A tyrosine on a strand, in the company of a second tyrosine and several loop aspartates, marked out a site that was part aromatic and part acidic. It belonged to the target, a secreted protein from Actinomycetes, of which the sequence below may be a single domain. The binder was a nanobody (VHH).

Target sequence: MSTLRRTLATTTAVLAAGAAVLVNASPALASTPASCSSVRQIGTTRVLTVGGMEAASVKQYYGCSANYAYIYVWEQYRNTHSNWDLYVHVIDHSDSGTDYGVGQATKTTRSELWGAPAPTWMHCTHVTGYLNGTGGSTSTVC

Starting nanobody: DVQLQASGGGSVQAGGSLRLSCVASQNISNIYVVGWYRQVPGSQRERVALIIGGYPNYAGSVEGRFTISRDNAKNSIYLQMNNLKPEDSAVYYCRAGDYKPYWGQGTQVTVSS

Predicted starting complex, target first:
Amino acid sequence: MSTLRRTLATTTAVLAAGAAVLVNASPALASTPASCSSVRQIGTTRVLTVGGMEAASVKQYYGCSANYAYIYVWEQYRNTHSNWDLYVHVIDHSDSGTDYGVGQATKTTRSELWGAPAPTWMHCTHVTGYLNGTGGSTSTVC
Amino acid sequence: DVQLQASGGGSVQAGGSLRLSCVASQNISNIYVVGWYRQVPGSQRERVALIIGGYPNYAGSVEGRFTISRDNAKNSIYLQMNNLKPEDSAVYYCRAGDYKPYWGQGTQVTVSS
């Protein structure tokens, strides 16, 4: 069930036909990271599935001469779990042994987490993110 | 500055087992990411197993055969490798940390068919 407020749903109803209501089962609009107010997703979203449940979205963003790792924990997962661990980072394909742009939170109730700015924009990169022990990677962007 | 000393490598027949150990020069209990990577000549290091905030994560090629653990009281990280295959032959490096991690010097694992 959508977490949208009734007033927002009414506003977006917008509409005589069923085209205007956005059903938000899970991924909410991302905030921005603290170090950059203008970021754009690059590459594909990776959905993490836990026990058959779509639970989190992992994404890569670019802005302010930096790459950012990002994870959003879907409401359906948050509604059935009391807390979770999050870890996200950027993989720079020219230096894959280093976790760039790290974000982490333990026993958290956060719905989203941004990594630190990664100085990797000039290289081929992807993001890897983990919800507890379940991990996944976005597409590589060069 | 943390120094890591890896050991336990060696030669073994396919189907055999080895246990790698990595001892840190100081307390690493506050380090969120620890683990093992491996490298064959001519390739980049690849992730084998990590512990991330208490949760193990494995490369698909080793899942079910390898087990990572850490013992914070002994400042140690372990990799139990069972049912070894020739493609597991590599230099294995332990790692502690996330950005600019500390690396061990590596220990050779050779699996003969």

Every structure and outcome here was computed, and nothing was measured in a lab. Residues are numbered sequentially along each chain, not by an antibody scheme. Each variant was made from the best design so far, called the incumbent, and compared with it. The first incumbent was the starting nanobody, which could not be placed on the target with confidence.

The first variant carried Y32R in the binder's CDR1, where the tyrosine had no established partner. Predicted binding was weaker, and the swap was dropped. The arginine had no reliable contacts either. Trading a flat ring for a flexible, positive side chain can look attractive against an acidic surface, but a charge generally pays only when it lands near a partner.

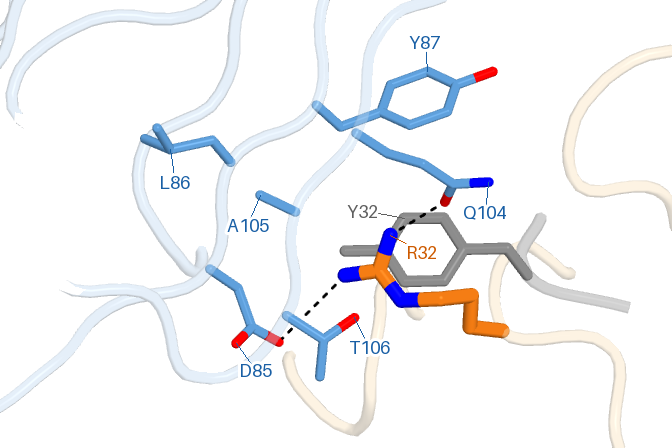
Y32R near target Y87, Q104 and T106, with the old side chain in gray, the new one in orange and the target's residues in blue. Only one of the repeated predictions is pictured each time, with dashes for its possible hydrogen bonds; the discussion ignores those that don't recur across predictions.

R95Y made the opposite exchange at the base of CDR3, replacing an arginine whose contacts were unknown. The modelled interface deteriorated. The nanobody still had no settled position, so it was only a guess that the arginine's reach or its hydrogen-bond donors were missed.

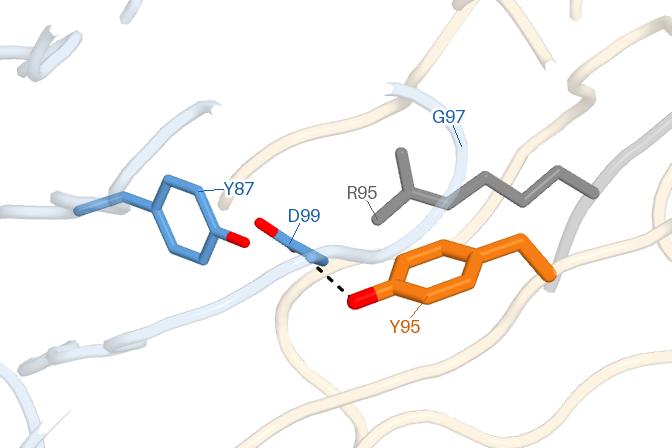
R95Y with target Y87, G97 and D99.

Back in CDR1, V33L lengthened a small hydrophobic residue with no assigned contacts. This variant was predicted to bind more weakly, and its placement remained uncertain. Valine branches close to the backbone and suits extended structure, whereas leucine carries its bulk farther out, so even this conservative swap may have disturbed the local fit.

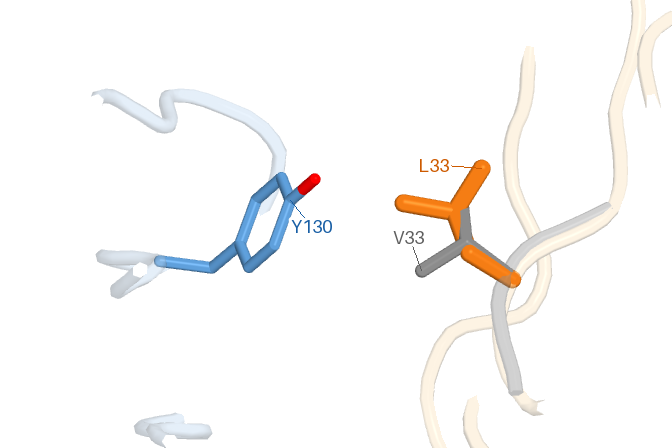
V33L beside target Y130, with the old binder overlaid on the new pose.

Y32V replaced the CDR1 tyrosine, still without a known partner, with a compact, nonpolar side chain. Weaker predicted binding followed, with no dependable contacts to explain it. Arginine and valine have little in common, so their shared outcome suggested that the cost lay in losing the tyrosine.

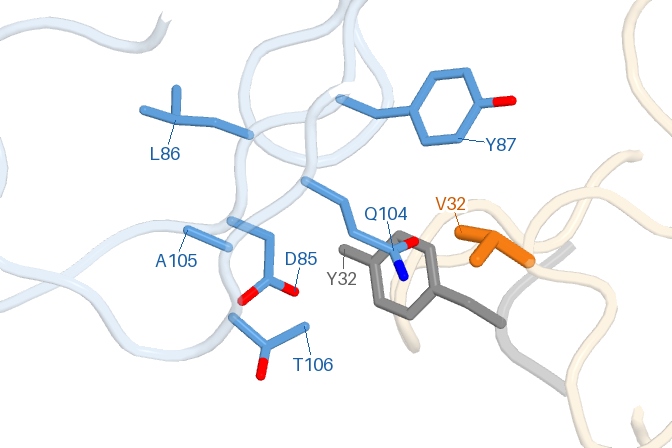
Y32V with target Y87, Q104 and T106.

The next variant combined Y55W, which enlarged an aromatic residue in CDR2, with R95Y in CDR3. Neither original residue had defined contacts. The pair made the modelled interface worse, and neither swap was kept. No trustworthy complex emerged, and because R95Y had already been unfavorable alone, the result said little about the tryptophan.

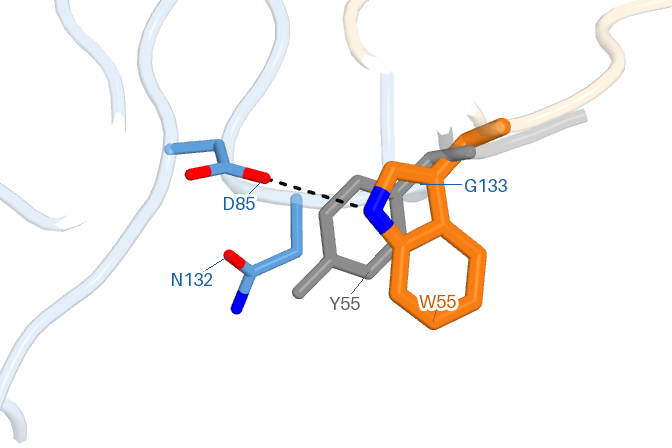
Y55W with target D85, N132 and G133.

I52F put an aromatic ring into CDR2 in place of an isoleucine whose target neighbors were undetermined. Binding was predicted to weaken. The phenylalanine could not be located reliably against the target, though its wider, stiffer side chain may have been harder to accommodate.

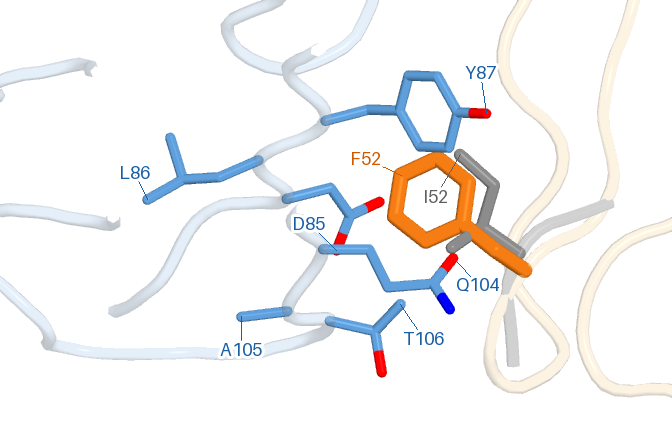
I52F near target D85, Y87 and Q104, with the old binder overlaid on the new pose.

In CDR3, D98K reversed the charge of an aspartate with no known partner. The modelled interface deteriorated relative to the incumbent's, and no firm contacts showed why. As with Y32R, making the binder more positive was not enough to suit a surface bearing aspartates.

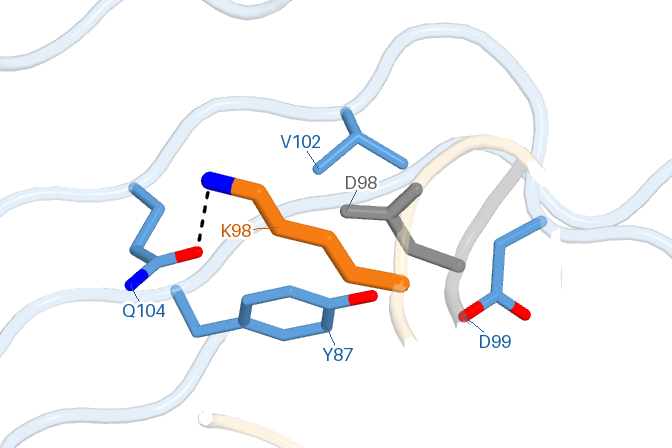
D98K with target Y87, D99, V102 and Q104.

N57Y exchanged a small CDR2 amide, its contacts unresolved, for a large aromatic side chain. Predicted binding came out weaker, and the arrangement of the two proteins stayed unclear. Tyrosine is common in antibody binding sites, but it needs room, which this position may have lacked.

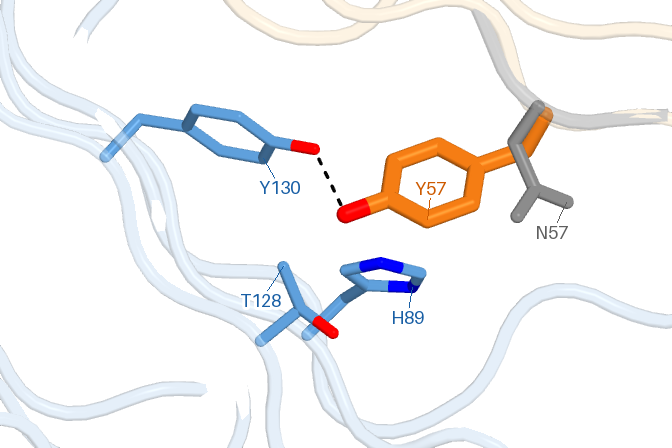
N57Y near target H89, T128 and Y130, with the old binder overlaid on the new pose.

N57D kept the shape of that same asparagine while giving it a negative charge. This swap also weakened predicted binding, without yielding a credible pose. Bulk could not account for both results at position 57. A better inference was that the neutral amide mattered, since it can both donate and accept hydrogen bonds within a small space.

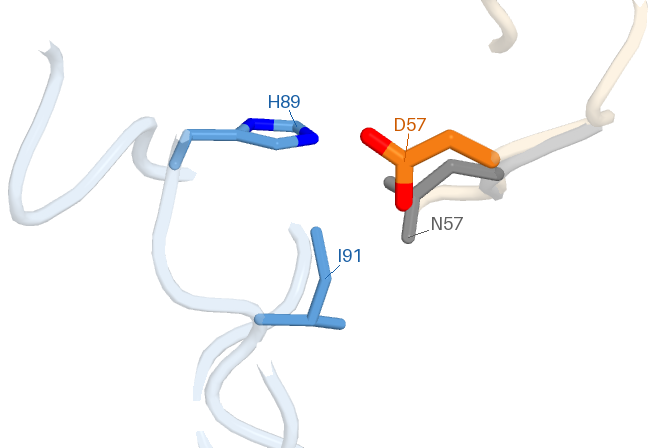
N57D near target H89 and I91, with the old binder overlaid on the new pose.

With R95T, the CDR3 arginine, still lacking assigned contacts, became a short, branched residue bearing a hydroxyl. The result was a poorer modelled interface and no clear placement. A large ring and a small polar group had now both fallen short here, which pointed toward something particular to arginine.

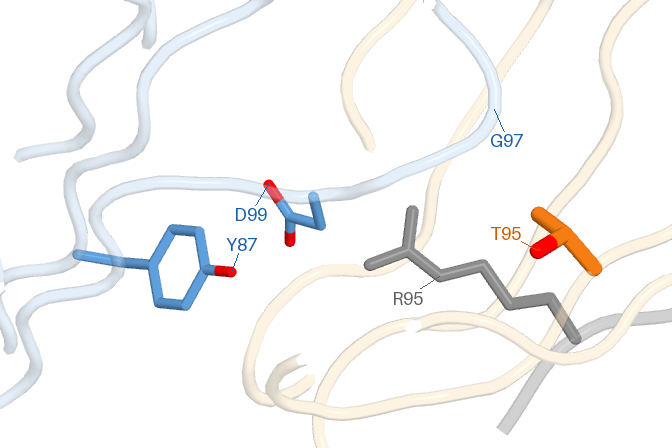
R95T with target Y87, G97 and D99.

Another variant paired V33L in CDR1 with I52L in CDR2, turning two hydrophobic residues of unknown contacts into leucines. Together they gave weaker predicted binding, and the complex remained ill defined. V33L had already lost on its own, so the effect of reshaping position 52 could not be separated out.

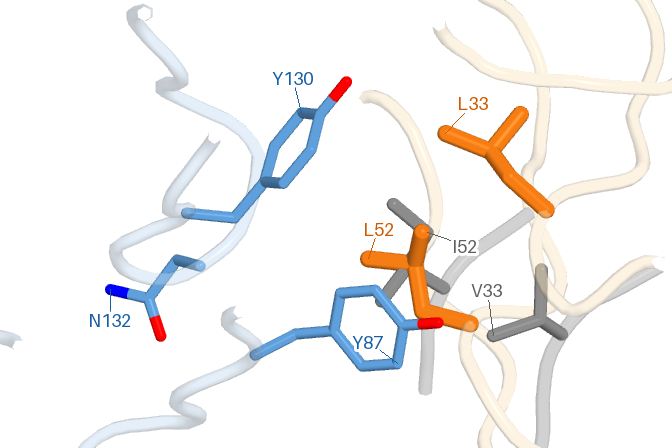
I52L and V33L with target Y87, Y130 and N132.

R95S cut the same CDR3 arginine down to a small, unbranched polar residue. The modelled interface deteriorated, leaving the starting nanobody as the incumbent. There were no reliable contacts to inspect, but tyrosine, threonine and serine all lack arginine's charge and flexible reach, and either might have been needed.

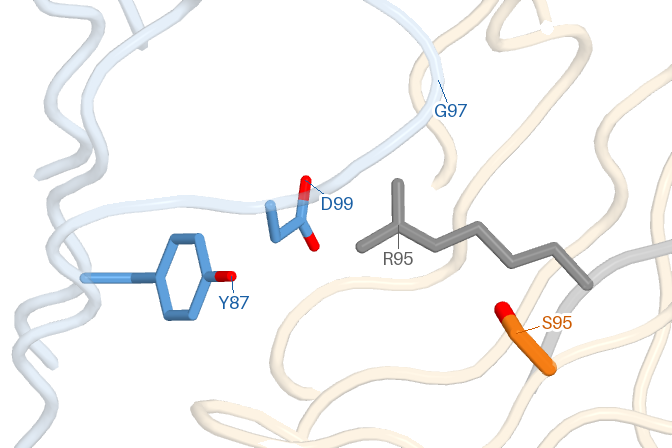
R95S with target Y87, G97 and D99.

N30S in CDR1 came together with G97P in CDR3, at positions where no contacts had been established. Predicted binding was stronger, and this variant became the incumbent, carrying both swaps forward. The nanobody now took up a confident position on the target. Its P97 rested against target D99 in a loop, while its S30 made no consistent contact. Glycine is the most flexible residue and proline the most constrained, so the swap may have held CDR3 in a shape suited to that loop. Neither swap was tested alone, however, and an indirect contribution from the serine remained possible.

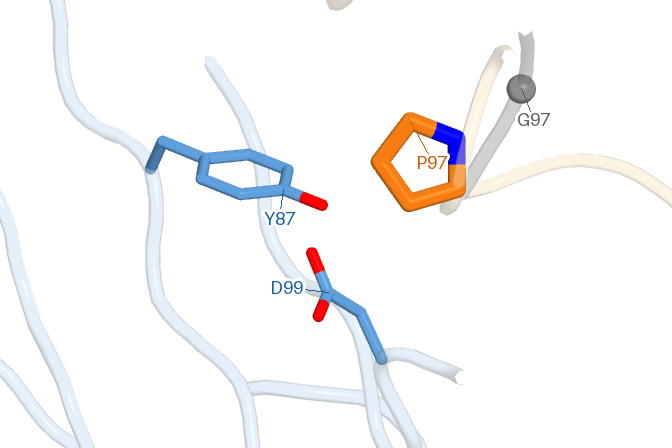
G97P with target Y87 and D99.

Y55W was then made by itself on the new incumbent, whose CDR2 tyrosine lay against the target loop residues D85, N132 and G133. The modelled interface improved, and the swap was kept. The tryptophan retained those neighbors and added a hydrogen bond to target D85, although elsewhere binder D98 lost its contact with target V102. Tryptophan offers a broad face for packing and a ring NH that can donate to an aspartate, a combination that probably suited this spot. The same swap had earlier lost alongside R95Y in a different background, a reminder that a losing pair can conceal a useful change.

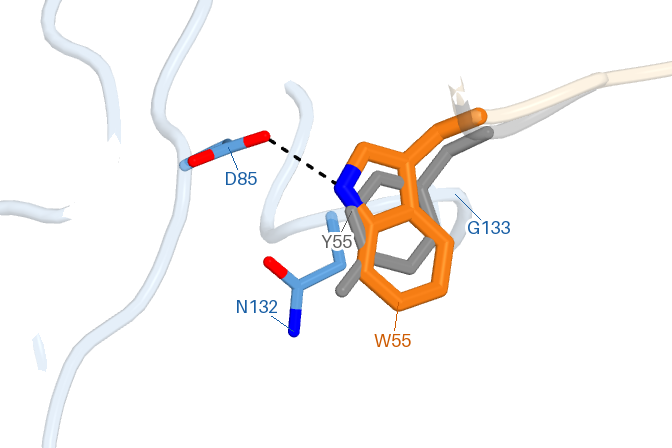
Y55W beside target D85, N132 and G133.

P97H replaced the CDR3 proline, which in the incumbent sat against target D99 and shared a main-chain hydrogen bond with it. Predicted binding was far weaker, so the proline stayed. With histidine, the nanobody could no longer be placed reliably. Histidine has the same backbone carbonyl to offer, so the likely loss was the proline ring's restraint on the loop, perhaps compounded by added bulk. That reading also fitted the uncertain placement of every design with glycine here.

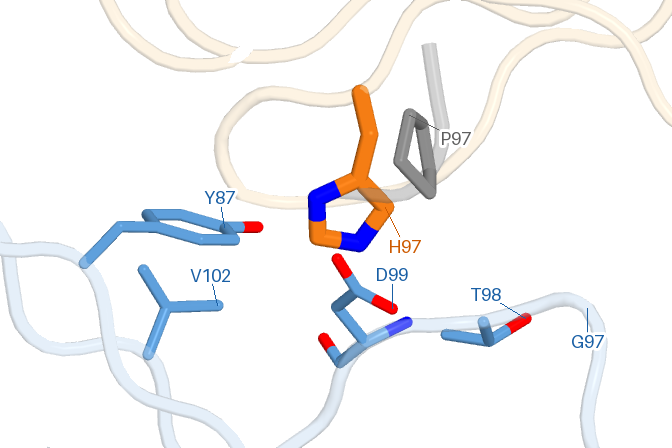
P97H near target G97, T98 and D99, with the variant overlaid on the earlier design's pose.

Y32R was tried again, now with the CDR1 tyrosine lying against target Y87, Q104 and T106. The modelled interface deteriorated sharply, and the incumbent stood. The variant had no well-defined pose from which to read new contacts. The tyrosine's neighbors were aromatic or polar but uncharged, offering a surface for a ring and no countercharge for arginine. A preference for the ring would also fit the earlier losses with arginine and valine.

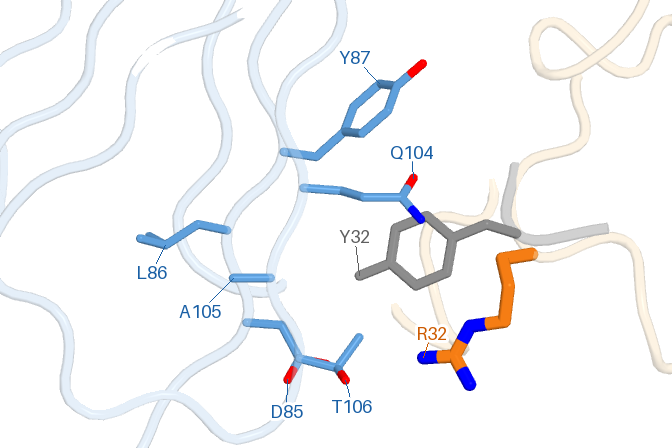
Y32R near target Y87, Q104 and T106, with the variant overlaid on the earlier design's pose.

G54P changed the CDR2 glycine next to binder W55, a glycine that had no persistent contact with the target. Predicted binding grew stronger, and the variant took over as incumbent. The proline only grazed target D85, while in CDR3 binder R95 gained a contact with target T98. So light a touch hardly explained the gain. More plausibly, the proline stiffened CDR2 and steadied the neighboring tryptophan, with a small adjustment in how the whole nanobody sat.

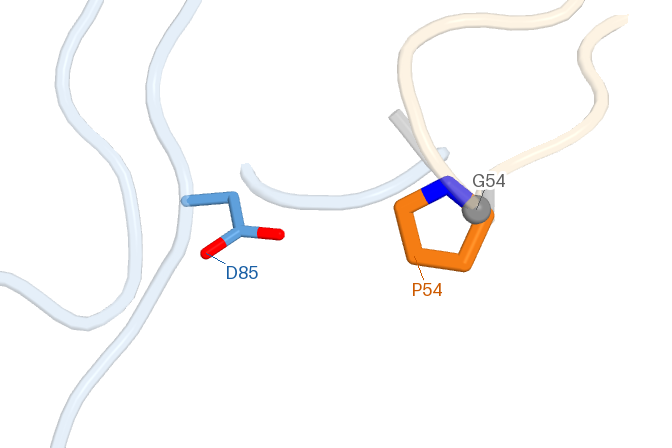
G54P with target D85.

That variant was the best design overall. It carried N30S, G54P, Y55W and G97P, its interface was modelled with confidence, and its predicted binding was far stronger than that of the starting nanobody.

Final nanobody: DVQLQASGGGSVQAGGSLRLSCVASQNISSIYVVGWYRQVPGSQRERVALIIGPWPNYAGSVEGRFTISRDNAKNSIYLQMNNLKPEDSAVYYCRAPDYKPYWGQGTQVTVSS

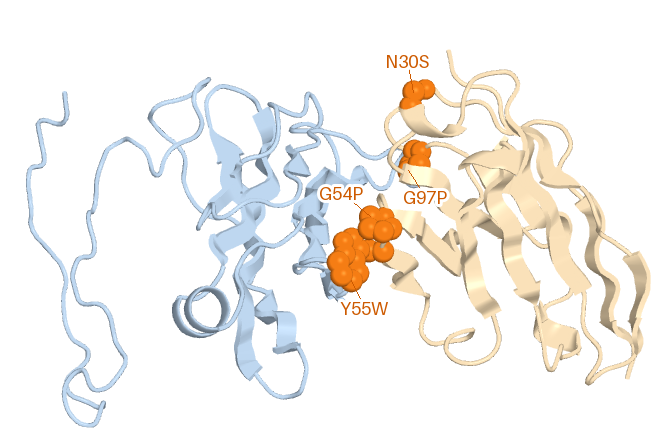
The whole final complex, with the target in pale blue, the binder in pale orange and the side chains that differ from the start as orange spheres.

Against this target, the predictions favored a binder that covered the two strand tyrosines with aromatic and modestly sized hydrophobic side chains. Binder Y32, V33 and I52 gathered around target Y87, with Y32 also reaching target Q104 and T106, while binder L50, I52 and N57 met target Y130.

Along the target's loops, they favored well-placed polar groups. Tryptophan at binder position 55 combined packing with a hydrogen bond to target D85, and asparagine at 57 bonded to the backbone of target G133. Arginine at 95 formed hydrogen bonds to target T98 and the backbone of target G97. The nanobody's framework took part too, though it was never varied: R47 made a salt bridge with target D99, and W103 leaned on target G97. Proline was preferred at binder positions 54 and 97, probably for holding the loops in shape, with P97 meeting target D99 backbone to backbone.

The predictions argued against giving up the ring at binder position 32, the amide at 57, the arginine at 95 or the proline at 97, against enlarging V33 or I52, and against reversing the charge of D98. The warnings at 32 and 97 were the firmest, since the others came from designs whose position on the target was uncertain.